# Reading a nanobody interface on a DUF493 protein

A lysine projects from a strand of the target, a DUF493 domain-containing protein from Flavobacteriaceae, offering a binder both a charged tip and a greasy stem. The site around it takes in neighboring strands, a helical face and the C-terminal tail.

Target: MLLFCLEMDKKTEEFYIRLKEELSTTSVWPSEYLYKFIVPTSPKKIEEVENAFDNIGAVIQTKQSKNAKYTSVSINVMMESPEHVIEKYIEVSSIEGIISL

Starting nanobody: QVQLVESGGGLVQAGGSLRLSCAASGFTLGDYATAWFRRAPGKEREFVAAILRLLGTTYYADSVKGRFTISRDHAKNTVSLQMNSLRPEDTAVYYCAAEPAHLSYTPLDEFYDYWGQGTRVTVSA

Computed backbone of the complex, before any changes:
């Protein structure tokens, strides 16, 4: 794994606080937001990511890595606030092997 | 419509410095993570450095850490790679790539949607 593990320490909490502040000061809300996640390729994990964005008008696209071991899930969606953006990052963070880009 | 154009490549002596630039047209680089990749002759394209969209966090491959610096200029809509203490093994075609990434980066080049044509860097012994 080449990404830093941000999910399990104080740096992760401090990161979300700073991200919330940055989103609040640099964007007008509601705003279109583009998420991108990478998961180990698994129909279950892909479905779990997609389910977090059900019924909010999200446009979702997936793409597999060359060896099909990883799948990226791109989600374009209207978000109401920086808090909503962060809630979704937290909601999907429990999916085993997920990387939030 | 959307273009990335690298510049600044050339021939340089070992120990020297070179600054690469990546200019975007058709979109604002500040809305994307920008990464540099390189391809040495006969090798696969490899990650060099990235700068993230929102907080400007930077990441470097171990082989270049401490020697290369990635930075962004919002006014010029460019991302730069300052390469110091160059070595012959840094010889490669350097590519700029962009991807909507906010929290982290990926070293997997197949997940980047936008690519420049590359600029050649040759480091002589």
């Amino acid at each position: 794994m080449l990404l830093f593990c941000l999910e399990m320490d104080k740096k992760t909490e401090e990161f979300y606080i700073r991200l919330k502040e940055e989103l609040s000061t640099t964007s007008v809300w509601p705003s279109e937001y583009l998420y991108k996640f990478i998961v180990p390729t698994s129909p279950k994990k892909i479905e779990e990511v997609e389910n977090a964005f059900d019924n909010i008008g999200a446009v979702i696209q997936t793409k597999q890595s060359k060896n099909a071991k990883y799948t990226s899930v791109s989600i374009n969606v209207m978000m109401e606030s920086p808090e909503h953006v962060i809630e979704k990052y937290i909601e999907v963070s429990s999916i085993e092997g997920i990387i939030s880009l | 419509q959307v273009q990335l154009v690298e510049s600044g490549g050339g021939l340089v002596q070992a120990g020297g410095s070179l600054r690469l630039s990546c200019a975007a047209s058709g979109f604002t680089l500040g809305d994307y993570a920008t990464a540099w990749f390189r391809r040495a002759p006969g090798k696969e394209r490899e990650f060099v450095a990235a700068i993230l969209r929102l907080l400007g966090t930077t990441y470097y491959a171990d082989s270049v850490k401490g020697r290369f610096t990635i930075s962004r200029d919002h006014a010029k809509n460019t991302v730069s790679l300052q390469m110091n203490s160059l070595r012959p093994e840094d010889t490669a075609v350097y590519y700029c790539a962009a991807e909507p990434a906010h929290l982290s980066y990926t070293p997997l080049d197949e997940f980047y949607d936008y690519w420049g044509q590359g600029t050649r860097v040759t480091v002589s012994a």

All structures and binding changes here come from computed predictions, not measurements. Numbering runs sequentially along each chain, with no antibody scheme. Swapped residues are always the binder's, and the partners they touch are the target's.

## The helical face and the strand beside it

The first design combines H102Y, T106F and L108S in CDR3. H102 packs against and hydrogen-bonds to target Y33, and also bonds to the L34 and L101 backbones. T106 rests on I38 and L101, while L108 grazes Y70. Predicted binding is judged equivalent to the start, which remains the parent sequence, the best so far and the base for new swaps.

Y102 trades the hydrogen bonds for packing against L19 and Y33, F106 meets I38, Y70 and I99, and S108 loses contact. Gains and losses may cancel.

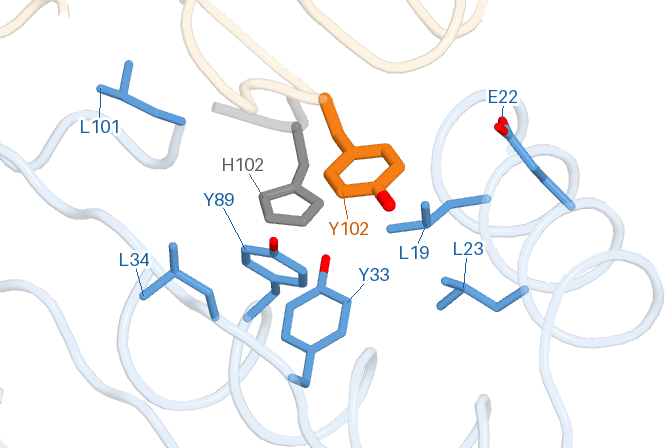
H102Y near target L19, Y33 and L34, with the old side chain gray, the new one orange and target residues blue. The close-ups each come from a single predicted structure, whose polar contacts are dashed; some don't hold up in repeat predictions, and the text doesn't count them.

L55G removes a CDR2 side chain lying across target F15, R18 and E22. The swap is predicted to make no real difference to binding and is set aside. G55 only brushes R18, but binder L54 now leans on that arginine, perhaps compensating.

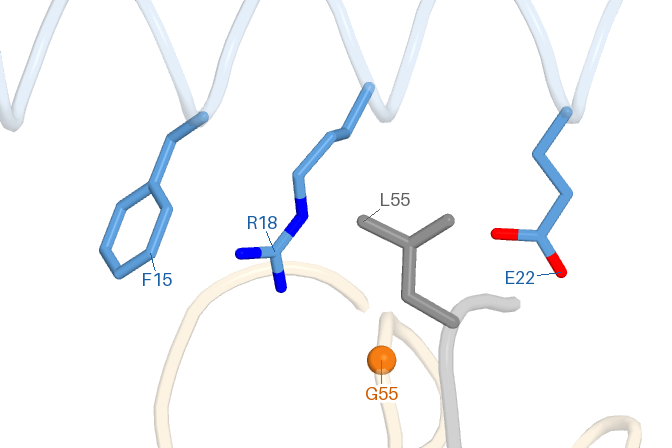
L55G beside target F15, R18 and E22.

H102N replaces the histidine that bonds to target Y33, L34 and L101. With it in place, the target is modelled as better engaged, so this becomes the parent sequence. N102 keeps the hydrogen bonds to Y33 and the L34 backbone, suggesting that a compact amide serves this strand more comfortably than a ring.

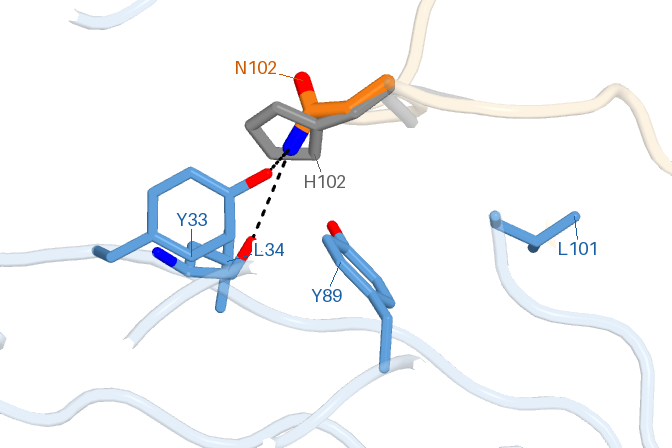
H102N among target Y33, L34, Y89 and L101.

L54H changes a leucine that now skims target L19, E22, L23 and Y33. Against the parent sequence, its computed binding is worse. H54 does settle against L19 and L23, and contacts appear elsewhere, so the cost may lie in putting a polar ring against hydrophobic side chains.

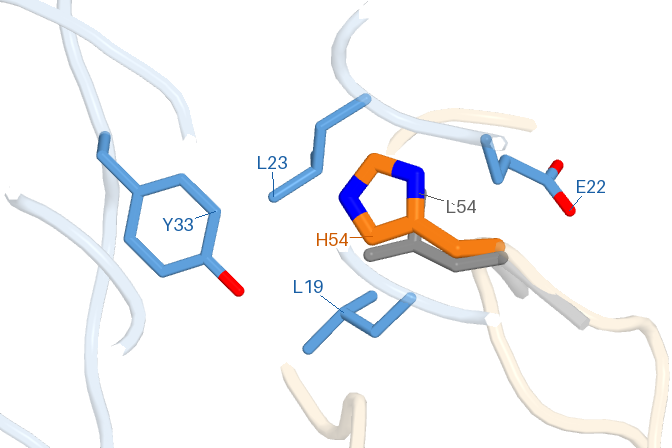
L54H facing target L19, E22, L23 and Y33.

## The target's chain ends

S104R and L108R come together. S104 lightly touches target I99, S100 and L101, and L108 sits against Y70. The pair is predicted to leave binding about the same and is not kept. R104 packs against L101, while R108 only grazes S65 and Y70. Binder D113 gains a salt bridge to target K36, possibly offset by lost packing at binder T106 and F111.

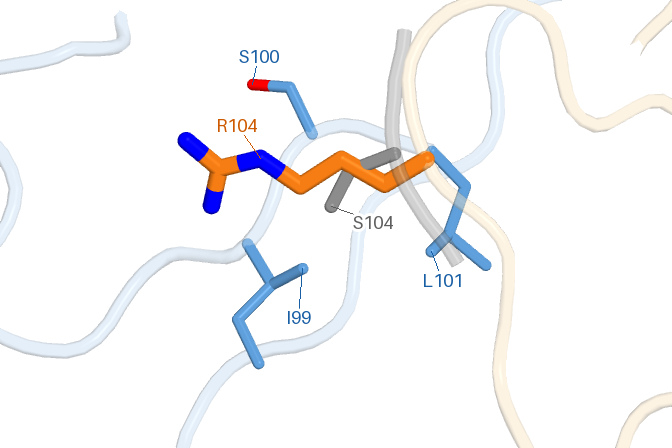
S104R alongside target I99, S100 and L101.

L103M alters the leucine nestled among target F15, L19, Y89 and S100. With methionine there, modelled engagement matches the parent sequence, so leucine stays. M103 gives up L19 and adds Y16 and L101, suggesting that this pocket accepts either hydrophobic shape.

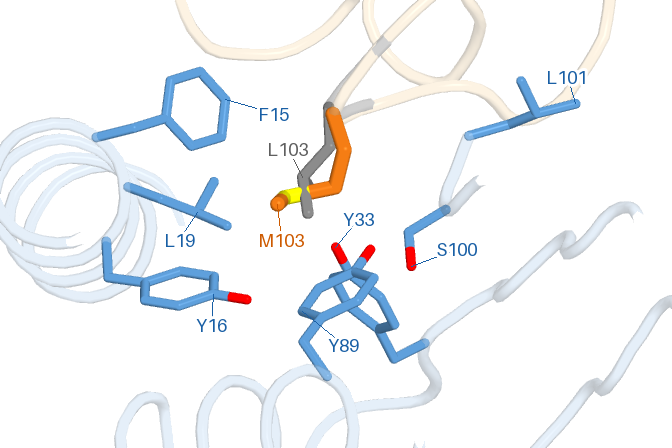
L103M among target F15, Y16, L19 and Y89.

S104W puts tryptophan where serine skims the target's tail. Its predicted binding is judged worse. W104 lies against I99 and L101, so the contacts alone don't explain the drop, though a rigid indole may be awkward to accommodate.

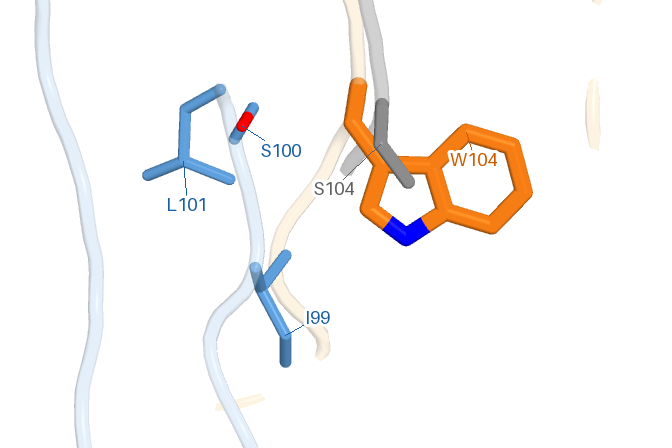
S104W beside target I99, S100 and L101.

The next design pairs Y105V with L108R. Y105 brushes target I99 and L101, and L108 rests on Y70. These swaps are predicted to make the nanobody bind better, and both enter the parent sequence.

V105 lightly touches L3, F4 and L101, R108 packs against L2 and Y70, and binder F47 and Y59 meet target F4. Recruiting the target's N-terminus may explain the gain, but neither swap can be credited alone.

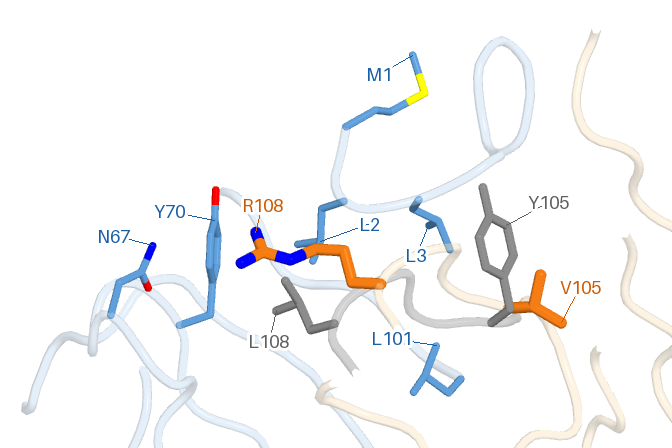
L108R and Y105V near target L2, L3, Y70 and L101.

S104R returns by itself, where serine now touches target L3 and hydrogen-bonds to the S100 backbone. With arginine in place, the target is modelled as less well engaged. R104 keeps that bond and lies along I99, S100 and L101, but leaves L3, while binder L103 loses target L19. Those losses may outweigh the new packing.

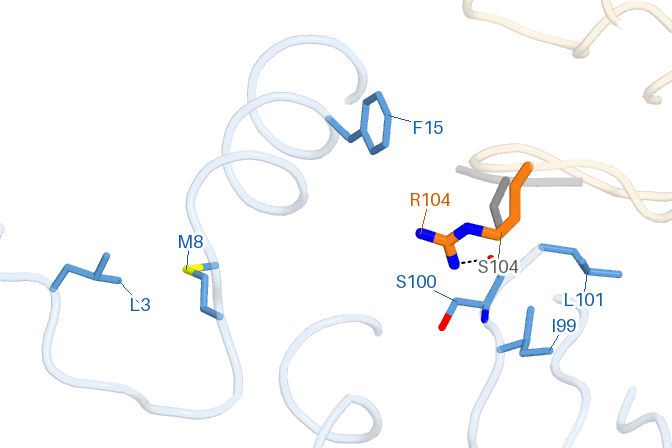
S104R with target L3, I99, S100 and L101.

## The CDR2 helix contact and the CDR1 rim

L54K and L55W change both helix-facing leucines. L54 rests on target E22 and L23, and L55 covers R18, L19 and E22, its backbone bonding to R18. Computed binding is far worse than for the parent sequence. K54 merely grazes T26, and W55 keeps L19 and E22 but loses R18, so a loosened hold on the helix is a plausible cause.

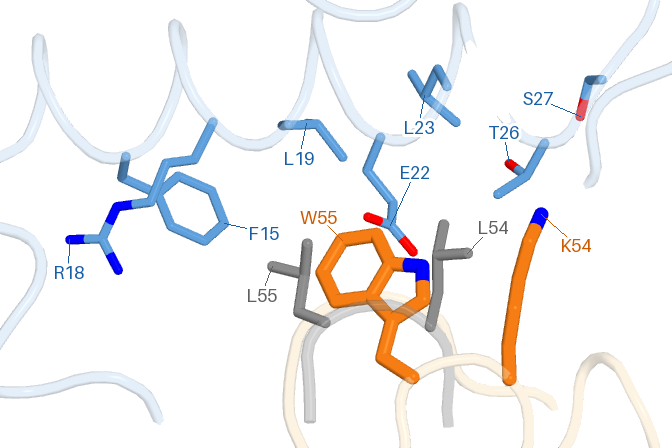
L55W and L54K along target R18, L19, E22, L23 and T26.

Another design carries L54V, S104E and E110L. L54 contacts target E22 and L23, S104 contacts L3 and S100, and E110 lies against S65 and K66, bonding to the K66 backbone. Together the swaps are predicted to make binding far worse. No reliable pose emerges, so there are no contacts to explain why.

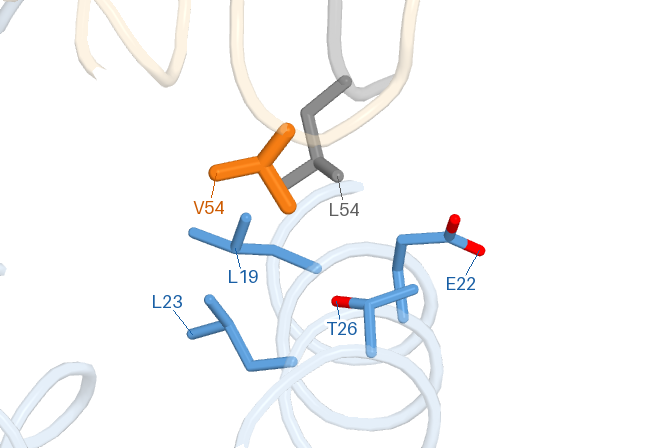
L54V with target L19, E22, L23 and T26.

L54I, S104V and R108L replace residues touching target E22 and L23, L3 and S100, and L2 and Y70, respectively. With these in place, modelled engagement is far worse. The pose shifts: I54 retains E22, V104 moves to K36, L108 retains Y70, and binder F47 and Y59 leave target F4. Losing the N-terminal contacts and the S100 hydrogen bond may both contribute.

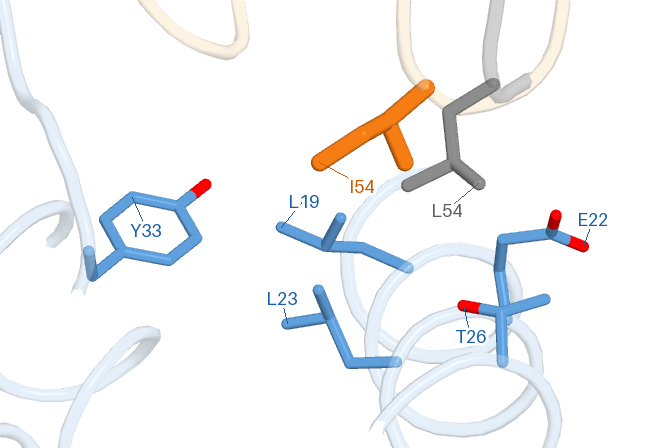
L54I near target L19, E22, L23 and Y33.

L29N changes a CDR1 residue with no lasting target contact. Its predicted binding is judged worse than that of the parent sequence. N29 hydrogen-bonds to S27, S31 and the E32 backbone, which leaves the drop unexplained. In general, new hydrogen bonds need not repay the cost of displacing water.

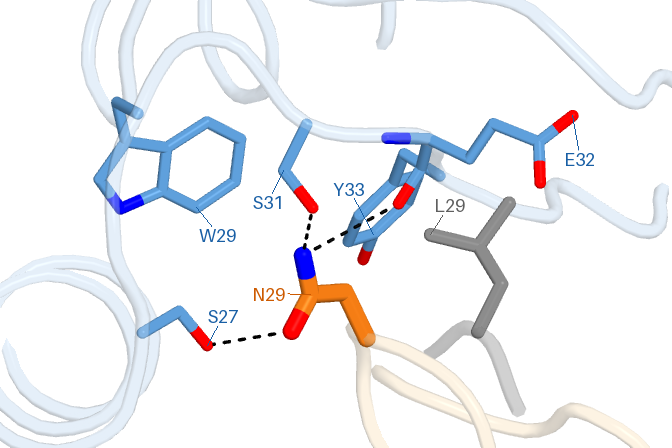
L29N near target S27, S31 and E32, with the old binder laid onto the new pose.

## The strands under CDR3

T106N comes with F111Y. T106 hydrogen-bonds to the target's L2 backbone, while F111 sits against I38, S65 and S72 and bonds through its own backbone to K36. The pair is predicted to make binding far worse.

N106 moves to L101, and Y111 keeps K36 and I38 but loses both serines. Binder F47 and Y59 also leave target F4. The added hydroxyl may fit poorly, although its effect cannot be separated from that of T106N.

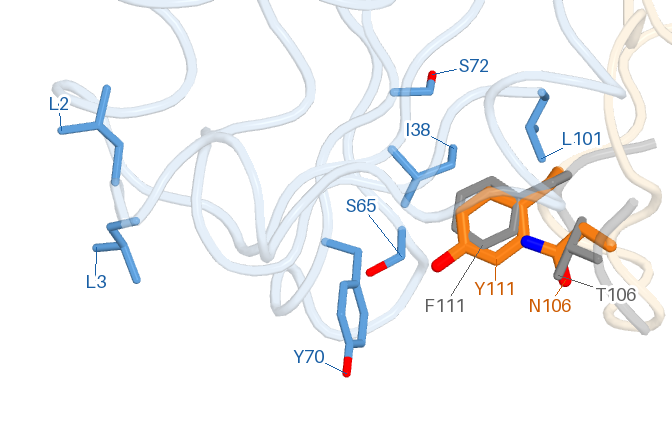
F111Y and T106N with target L2, I38, S65, S72 and L101.

The next design combines L52A, E99L and S104R. L52 has no stable partner, E99 forms a salt bridge with target K36, and S104 contacts L3 and the S100 backbone. With these swaps, the target is modelled as better engaged, and all three join the parent sequence.

A52 remains out of contact, L99 packs against K36, presumably using its greasy stem, and R104 reaches F15 and L101 while keeping the S100 bond. Binder N102 regains its bond to target L34, though the contacts from binder F47 and Y59 to target F4 go. Since S104R alone fares worse, its value probably depends on the accompanying swaps.

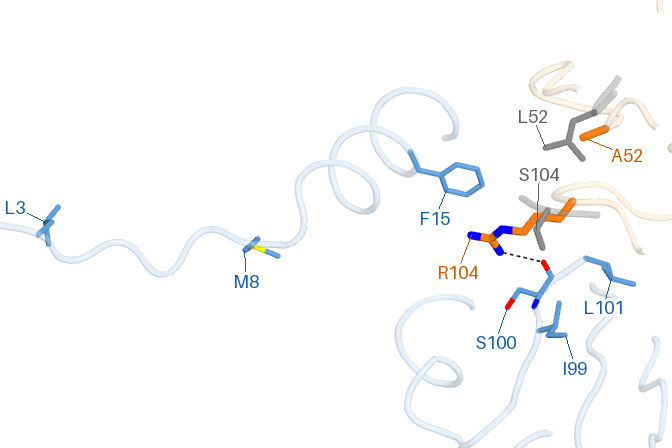
S104R and L52A with target F15, S100 and L101.

N102V replaces the amide that rests on target Y33 and bonds to the L34 backbone. Computed binding is far worse than for the parent sequence. V102 touches L19 instead, and the pose shifts. Valine's side chain cannot hydrogen-bond and, unlike the earlier tyrosine, does not stay against Y33, which likely costs the loop an anchor.

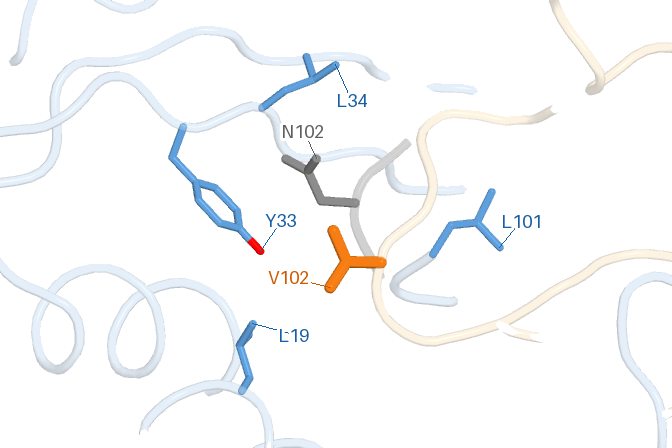
N102V among target L19, Y33, L34 and L101.

## What this target wants

The best design carries L52A, E99L, H102N, S104R, Y105V and L108R. It is predicted to bind far better than the start, with a confidently modelled interface.

Final nanobody: QVQLVESGGGLVQAGGSLRLSCAASGFTLGDYATAWFRRAPGKEREFVAAIARLLGTTYYADSVKGRFTISRDHAKNTVSLQMNSLRPEDTAVYYCAALPANLRVTPRDEFYDYWGQGTRVTVSA

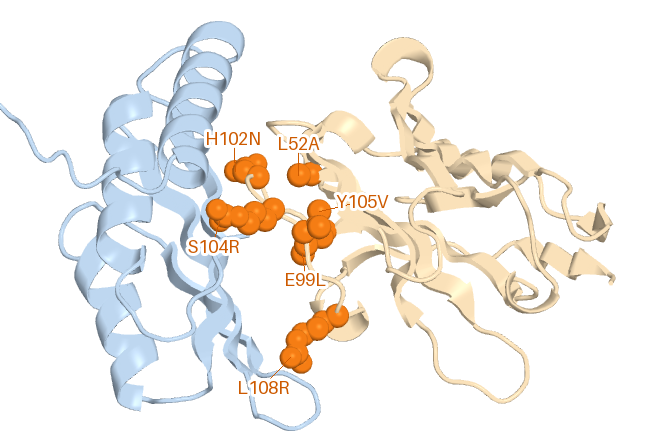
The final complex, with the target pale blue, the binder pale orange and side chains that differ from the start as orange spheres.

The predictions favor an interface carried mainly by CDR3. The clearest preference is a compact hydrogen-bonding asparagine at binder position 102, facing target Y33 and L34. Beside it, position 103 suits leucine or methionine against target F15 and Y89. Binder F111 covers target I38, S65 and S72, E110 meets the K66 loop, and A101 and T106 rest on target L101, though none of these is tested alone. On the helix, binder position 54 favors leucine over histidine, while 55 tolerates losing its side chain.

The predictions support V105 with R108, and A52 with L99 and R104, as sets. They disfavor valine at 102, asparagine at 29, a lone bulky swap at 104, and the tested combinations that disturb binder L54 or F111. Extra contacts alone are a poor guide here, since several designs gain them and still lose predicted binding.